Biochemist: The target is a putative Fis-like DNA-binding protein from Gammaproteobacteria, and the binder is an antibody Fv.

Target: MNTAEALMADAPIELTSPITEPTPAASQNQSLRDCVEQAMSNYFKHLDGQSVSAVYDLVMAEVEAPMLEVVMKYTRHNQTKAAQVLGLNRGTLRKKLKQYGLL

Starting antibody: VH: QVQLQESGPGLVKPSETLSLTCTVSGGSIISSGAKWGWIRQPPGKGLEWIGSINPFLIASYNPSLKSRVTISVDTSKNQFSLKMNSMTAADTAVYYCARVGFRTEDDGTIIYPHALDYWGQGTLVTVSS VL: QSALTQPPSVSGAPGQRVAISCTGSSALLEFDYPIHWYQQLPRTAPKLLIYGKDKRASGVPDRFSGSQSGTSASLVITGLQPEDEADYFCQSLLNSRGTLVFGTGTKVTVL

Predicted starting complex, target first:
């Protein structure tokens, strides 16, 4: 078990560094919740007293961009169907796609 | 204005480890929301992405290099570093550090999170016996 | 095989139009990611030229324009000037895991 502090307490999740192109990390006993908690814990641990703001936007961007990308691929770039799958209106979806450089 | 500067040895012997550091000024590595990357260019050749590290300190590497490359951050010095093991003559190149994530001048919003908007000047690393 | 392929060189006389293709491999690229372009003047670091398919970076003359369709892109220089003699690289994201790829590079020669 490597980097135990990077792993969730109850499940042995092995993350090796460097991690480059993992085949779906979620299929290896690693939940999305665990990934977000681990990433945020590491972020705050390494701040070393620096002031931060906008952490919400930082974290949401890391989650939203890959989510939109996968849904767009799943719907073969059909924005109307992608909006339906995500539960967003098309205008909101288009704004997010532009925000993350996917449109 | 963000500025990046590479530092490290210009000469490395075969089989030894290259260690380079990029010092960032005019912006914080950890709090900026950008990624930070290393790119190399053999003399007269094209650009090769080596790897990048994200704000959560998780690195992505070029699959062809991943077995011998490590990128790390020293937040107290606002620096990020490259270590590359088992150097050979084929690794002779100019090494650049760069910021990954195009950022608007007005509010610092990151758009196009995989575009490289600031580059260091580059440092030549020669691998010679 | 490269994920983004460019012609090795193109040339033109001053005032002419040149175009540089960047052909993406649909087998290797996991999505139609925006393609960016960099200019590298002799013995200097690359500089961002075109981002997000068709937008010029700050200070870039309007004689430079980009376009993209699917995974393939084009950089066009109109009114070619001697100072445009440089290497040009396209670049994109290979996959959602953050793998970056550069095109094979094109040397532009002004005759």
């Amino acid at each position: 078990m490597n980097t135990a502090e990077a792993l969730m307490a109850d499940a042995p999740i092995e993350l090796t560094s460097p991690i480059t192109e993992p085949t779906p990390a979620a299929s290896q006993n690693q939940s999305l919740r665990d990934c977000v908690e681990q990433a945020m814990s590491n972020y705050f641990k390494h701040l070393d007293g620096q002031s931060v703001s906008a952490v919400y936007d930082l974290v949401m961007a890391e989650v939203e961009a890959p989510m939109l990308e996968v849904v767009m691929k799943y719907t073969r770039h059909n924005q109307t169907k992608a909006a339906q799958v995500l539960g967003l209106n098309r205008g909101t979806l288009r704004k997010k796609l532009k925000q993350y450089g996917l449109l | 204005q963000v500025q990046l500067q590479e530092s490290g040895p210009g000469l490395v012997k075969p089989s030894e480890t290259l260690s380079l550091t990029c010092t960032v000024s005019g912006g914080s590595i950890i709090s900026s929301g950008a990624k930070w990357g290393w790119i190399r260019q053999p003399p007269g050749k094209g650009l090769e992405w080596i790897g990048s590290i994200n704000p959560f300190l998780i690195a992505s590497y070029n699959p062809s290099l991943k077995s011998r490359v490590t990128i790390s951050v020293d937040t107290s010095k606002n620096q990020f570093s490259l270590k590359m093991n088992s150097m050979t003559a084929a690794d002779t190149a100019v090494y650049y550090c760069a910021r990954v994530g195009f950022r608007t001048e007005d509010d610092g919003t990151i758009i196009y999170p995989h575009a490289l908007d600031y580059w260091g000047q580059g440092t030549l690393v020669t691998v010679s016996s | 095989q490269s994920a983004l392929t460019q012609p090795p060189s193109v040339s033109g006389a001053p005032g002419q139009r040149v175009a540089i293709s960047c052909t993406g491999s649909s087998a290797l690229l996991e999505f139609d990611y925006p393609i960016h372009w960099y200019q590298q003047l002799p013995r200097t670091a690359p500089k961002l030229l075109i981002y997000g398919k068709d937008k010029r970076a700050s200070g870039v003359p309007d004689r430079f324009s980009g376009s993209q369709s699917g995974t393939s892109a084009s950089l066009v220089i109109t009114g070619l000037q001697p100072e445009d003699e440089a290497d040009y690289f396209c670049q994109s994201l290979l996959n959602s895991r953050g793998t970056l790829v550069f095109g094979t590079g094109t040397k532009v020669t002004v005759l």

Where does the antibody sit?

Structural biologist: On a largely helical surface. Every structure, gain, loss and tie here is computed rather than measured. Antibody residues carry HC or LC, for heavy or light chain, and are numbered sequentially along each; unprefixed residues are the target's.

Initially, HC F56 nestles among A39, Y43, L58, V59 and E62, while HC I30 lies against Y43 and L47. The first light-chain loop meets E69, M72, H77, G101 and L102.

Biochemist: Does the first trial, LC Y33->R/LC A57->P, improve binding?

Structural biologist: Yes, it is a predicted improvement. LC Y33 only rests against E69, whereas the positively charged arginine forms a salt bridge with it. The pose shifts, and LC S96 also hydrogen-bonds to E69. LC position 57 makes no lasting contact either way, so charge pairing is a plausible explanation, though the substitutions are not separated. Both enter the parent sequence, the best design so far.

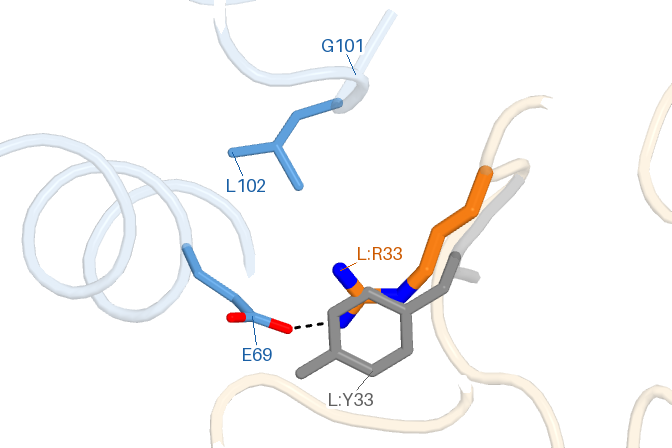
LC Y33->R beside E69, G101 and L102, with the old side chain gray, the new one orange and target residues blue. The close-ups each come from a single predicted structure, whose polar contacts are dashed; a bond that most other predictions lack is treated as absent in the text.

Biochemist: If HC I30->W were built, would it beat the parent sequence?

Structural biologist: Probably not; they are predicted to be even. Tryptophan covers the same Y43, H46 and L47 but loses the backbone hydrogen bond to Y43. New packing by HC I110 and HC Y112 may offset that. Isoleucine stays.

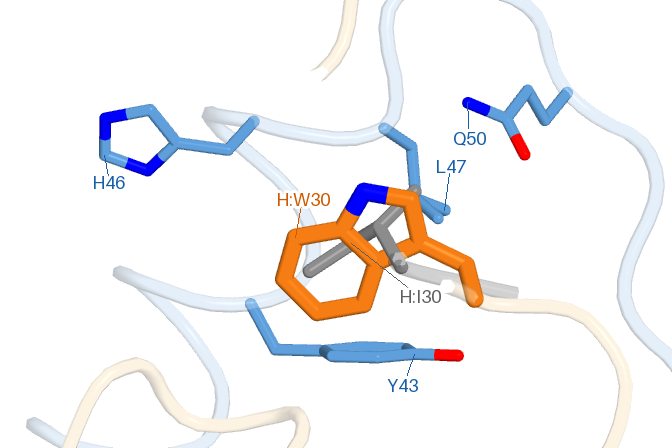
HC I30->W with Y43, H46, L47 and Q50.

Biochemist: Is HC N54->L/HC G108->A likely to harm binding?

Structural biologist: Yes, the pair is predicted to be harmful. At HC 54, leucine exchanges a glancing contact with E62 for packing against L58; at HC 108, alanine loses glycine's faint touch on Q99. Despite a new salt bridge from HC K35 to E62, HC I30 and HC P55 lose packing against Y43, and HC P55 leaves L58. That disturbance may outweigh the gains, and neither substitution is kept.

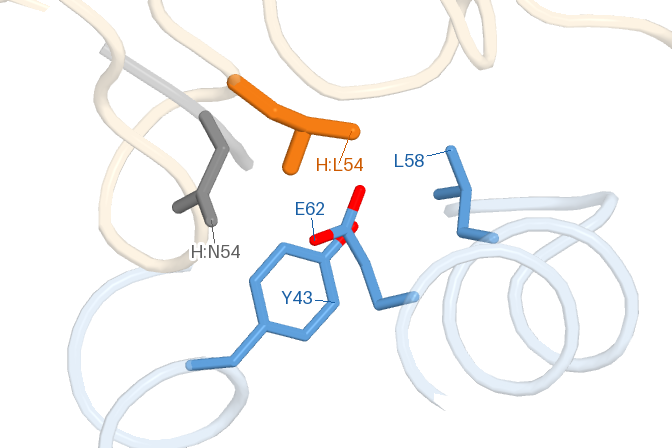
HC N54->L with Y43, L58 and E62.

Biochemist: Does LC D32->G reduce affinity?

Structural biologist: No, it raises predicted affinity and joins the parent sequence. Aspartate only grazes G101, and glycine only grazes L103. Glycine's flexibility, or the removed charge, may let the antibody settle differently: in the third heavy-chain loop, HC T109 now reaches K95, while HC I110 meets D57 and makes a backbone hydrogen bond to Q99.

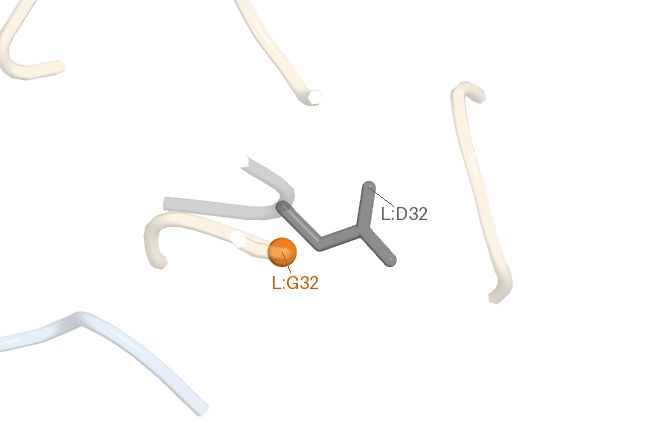
LC D32->G, with no target residue close enough to draw.

Biochemist: Is HC G33->R an improvement?

Structural biologist: No, modelled binding is neither better nor worse. Glycine brushes L58, and arginine merely skims A54, D57 and L58, without a salt bridge. Contacts elsewhere come and go, and glycine stays.

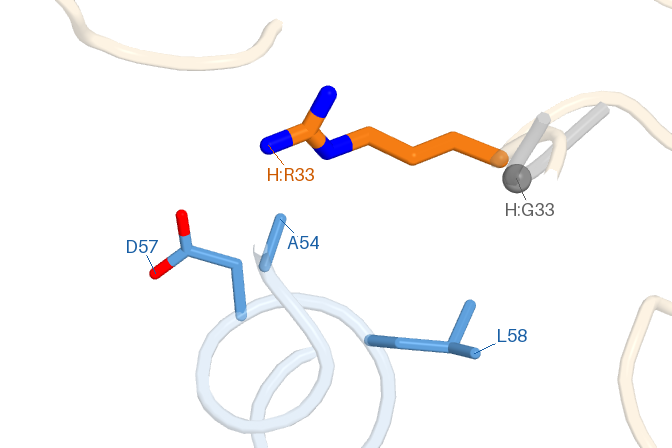
HC G33->R with A54, D57 and L58.

Biochemist: Would an HC Y112->N variant outdo the parent sequence?

Structural biologist: Probably not; it is expected to fall short. Tyrosine lies against A61, Q99 and Y100, with a hydrogen bond between its backbone and that of Q99. Asparagine holds none of these, and HC T109 and HC I110 lose contacts too. The broad ring, which is retained, seems to brace this loop against the target.

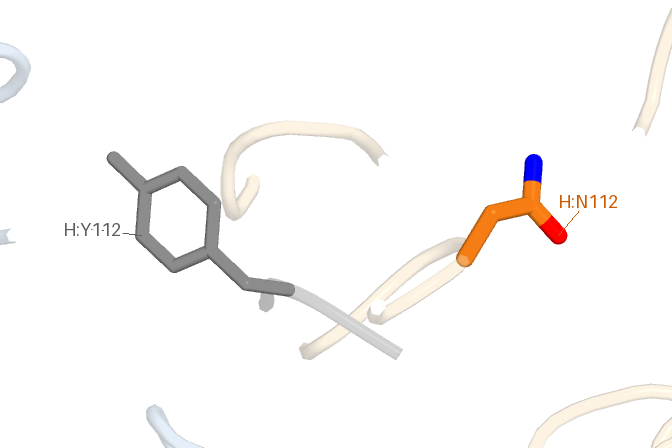
HC Y112->N, with the old binder overlaid on the new pose and no target residue near enough to draw.

Biochemist: Is HC S60->T likely to hurt?

Structural biologist: Yes, it is computed to weaken binding, so serine stays. Neither residue holds a contact with the target. The pose shifts and LC F31 loses its packing against E69, but the contacts offer no clear cause.

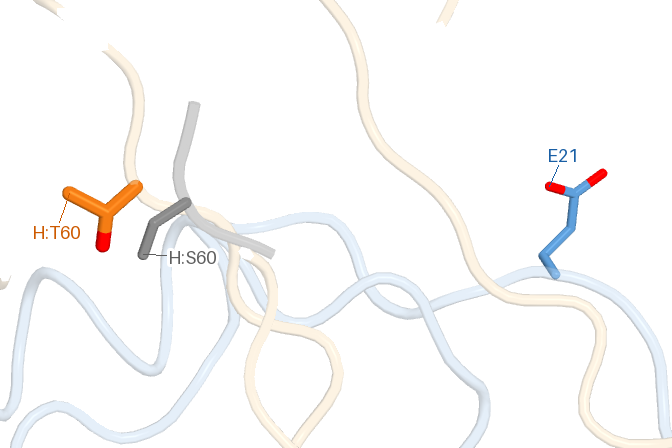
HC S60->T with E21.

Biochemist: Does HC F102->L/HC E105->T lower affinity?

Structural biologist: Yes, predicted affinity falls, and the pair is dropped. Neither position steadily touches the target before or after, yet HC T109 loses K95 and Q99, and HC I110 loses D57. The substitutions may alter the shape of the loop they share with those residues.

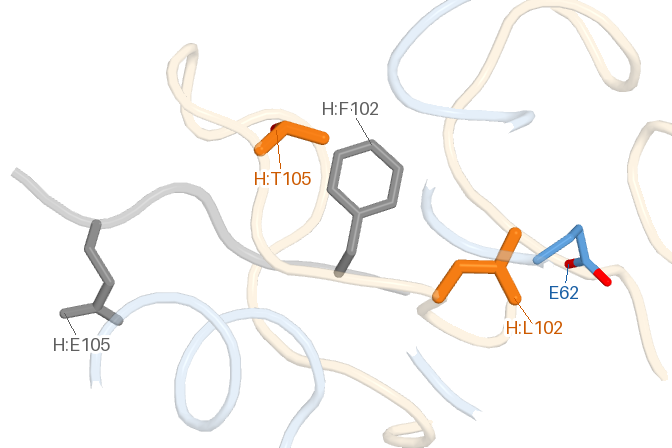
HC F102->L/HC E105->T with E62, the old binder overlaid on the new pose.

Biochemist: Does HC L57->V/HC Y61->S represent an improvement?

Structural biologist: No, it is a large predicted regression. Valine still meets H46, as leucine does, and serine loses only tyrosine's slight touch on T20. However, the pose moves, breaking the HC I30 backbone hydrogen bond to Y43 and the packing of HC T109. Smaller side chains might support the second heavy-chain loop less well, but neither can be singled out. Both are discarded.

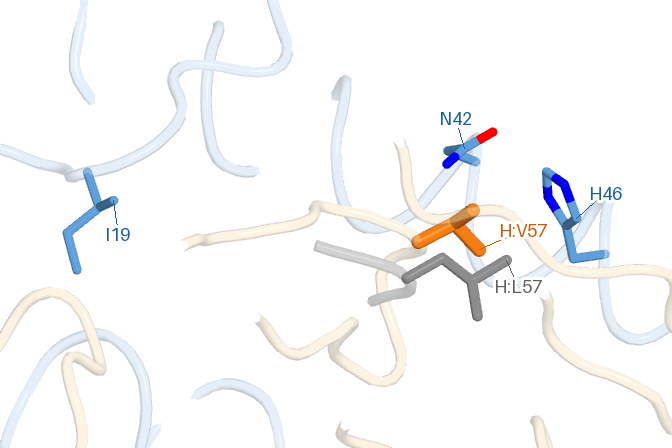
HC L57->V with I19, N42 and H46.

Biochemist: Assuming HC Y61->Q/LC R33->L were built, would it beat the parent sequence?

Structural biologist: Probably not; it is predicted to fall far short. Uncharged leucine gives up the E69 salt bridge and only brushes H77 and L102, while glutamine loses the faint T20 contact. The missing bridge is an appealing explanation, but both variants replacing HC Y61 fare badly, so that change may matter too. The parent sequence stands.

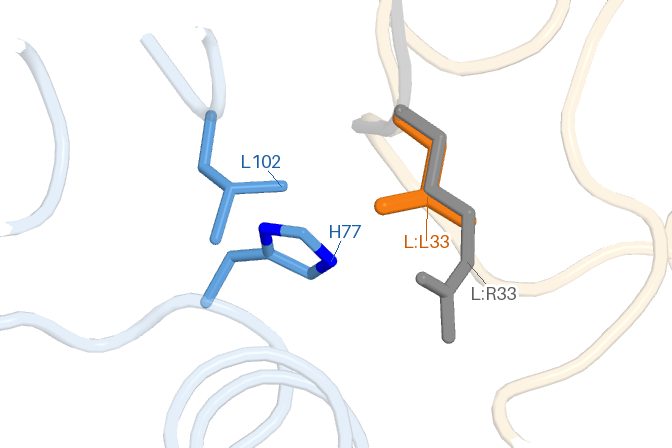
LC R33->L with H77 and L102, the old binder overlaid on the new pose.

Biochemist: Is HC N54->V/LC R33->E likely to be harmful?

Structural biologist: Yes, severely so in the prediction, and neither is kept. In the parent sequence, HC N54 grazes E62 and LC R33 pairs with E69. The variant cannot be placed reliably, so its contacts are unknown. Glutamate could repel E69, and valine removes a polar group near E62, but both explanations are inferences.

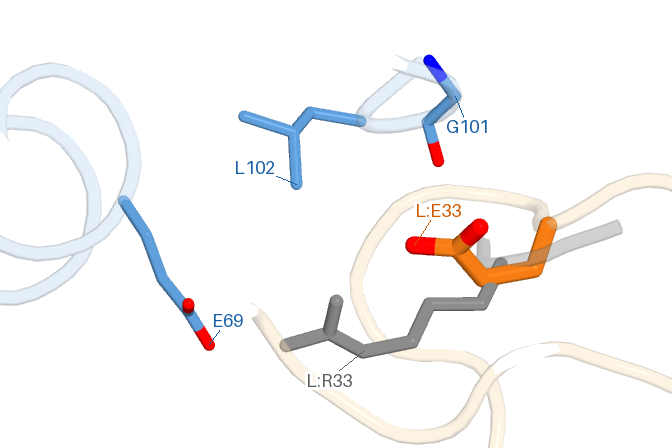
LC R33->E with E69, G101 and L102.

Biochemist: Does HC A34->Y reduce affinity?

Structural biologist: No, computed affinity rises, and the substitution is carried forward. Neither alanine nor tyrosine makes a lasting target contact, so the larger residue may act by positioning its neighbours. Hydrogen bonds appear from HC S31 to Q50, HC N54 to E62, and HC H114 to the Y100 backbone, although HC T109 and LC F31 lose some packing.

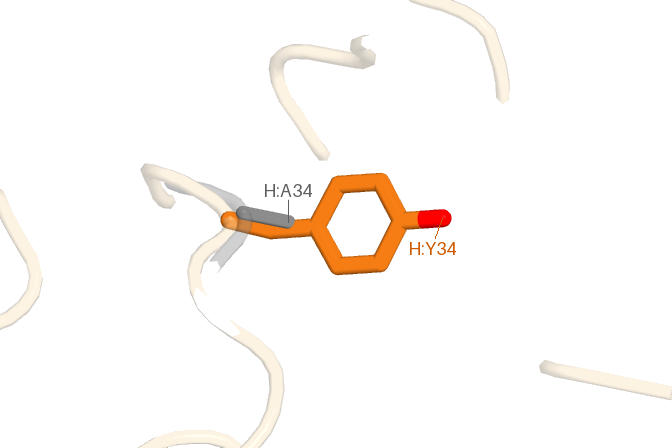
HC A34->Y, with no target residue close enough to draw.

Biochemist: Does HC F56->V improve binding?

Structural biologist: No, the prediction is a large regression. Phenylalanine spans A39, Y43, L58, V59 and E62; valine reaches only Y43 and L58, and the antibody adopts a different pose. This mostly hydrophobic patch seems to need the ring's size as well as its nonpolar character. Phenylalanine stays.

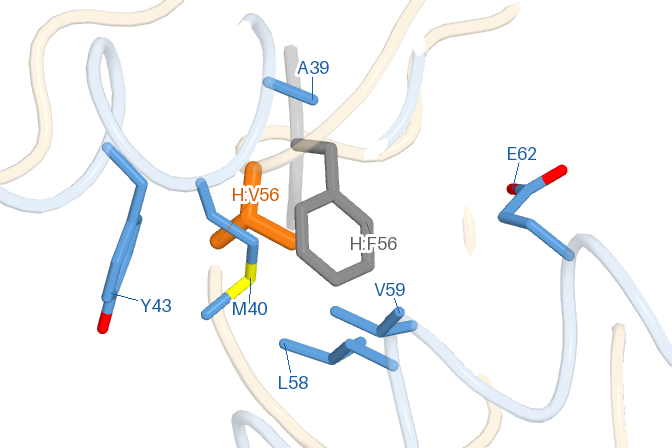
HC F56->V with A39, M40, Y43, L58, V59 and E62.

Biochemist: Would HC F102->L alone beat the parent sequence?

Structural biologist: Probably not; its predicted binding falls far short. Phenylalanine has no persistent target contact, and leucine only skims L58 and E62. Yet the pose shifts, costing the HC S31 hydrogen bond to Q50, HC I30 packing against Y43, and HC T109 packing against Q99. The ring may support the loops from within, and it is retained.

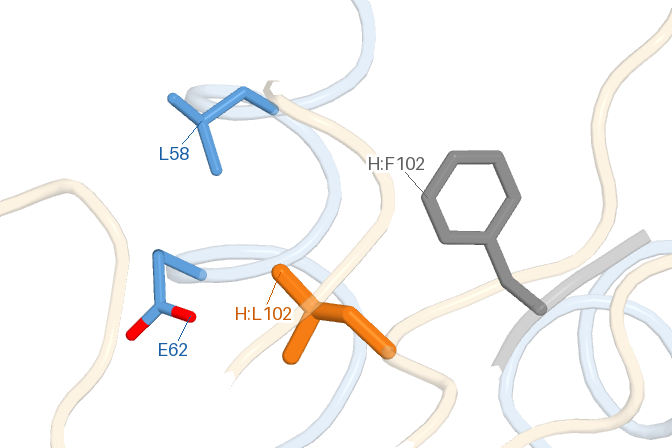
HC F102->L with L58 and E62, the old binder overlaid on the new pose.

Biochemist: Which design is best overall?

Structural biologist: The one carrying HC A34->Y/LC D32->G/LC Y33->R/LC A57->P. It is predicted to bind far better than the start, with moderate confidence in its interface.

Final antibody: VH: QVQLQESGPGLVKPSETLSLTCTVSGGSIISSGYKWGWIRQPPGKGLEWIGSINPFLIASYNPSLKSRVTISVDTSKNQFSLKMNSMTAADTAVYYCARVGFRTEDDGTIIYPHALDYWGQGTLVTVSS VL: QSALTQPPSVSGAPGQRVAISCTGSSALLEFGRPIHWYQQLPRTAPKLLIYGKDKRPSGVPDRFSGSQSGTSASLVITGLQPEDEADYFCQSLLNSRGTLVFGTGTKVTVL

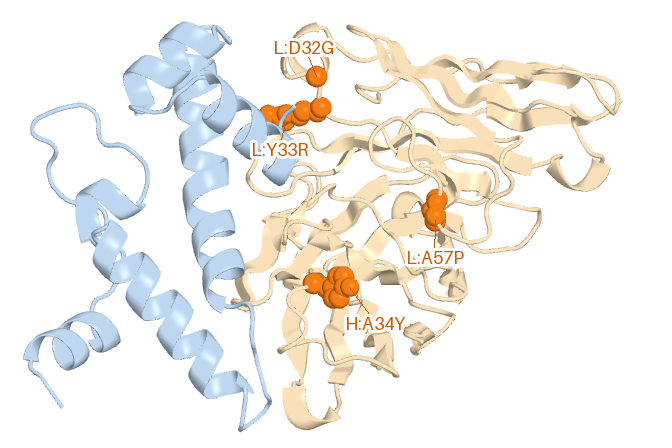
The final complex, with the target pale blue, the binder pale orange and side chains that differ from the start as orange spheres.

Biochemist: What does this target want from a binder?

Structural biologist: The predictions favor aromatic rings at HC 56, against the Y43 and L58 patch, and at HC 112, against A61 and Y100. Isoleucine suffices at HC 30. The acidic residues appear to suit complementary partners: arginine at LC 33 for E69, and a hydrogen-bonding asparagine at HC 54 for E62, although neither position is varied alone. Hydrogen bonds to Q50, Q99 and Y100 extend the interface.

Behind those contacts, the predictions favor glycine at LC 32, tyrosine at HC 34, serine at HC 60 and phenylalanine at HC 102. They argue against shrinking the rings at HC 56, HC 102 or HC 112 and, less certainly, against replacing HC Y61 or removing the positive charge facing E69.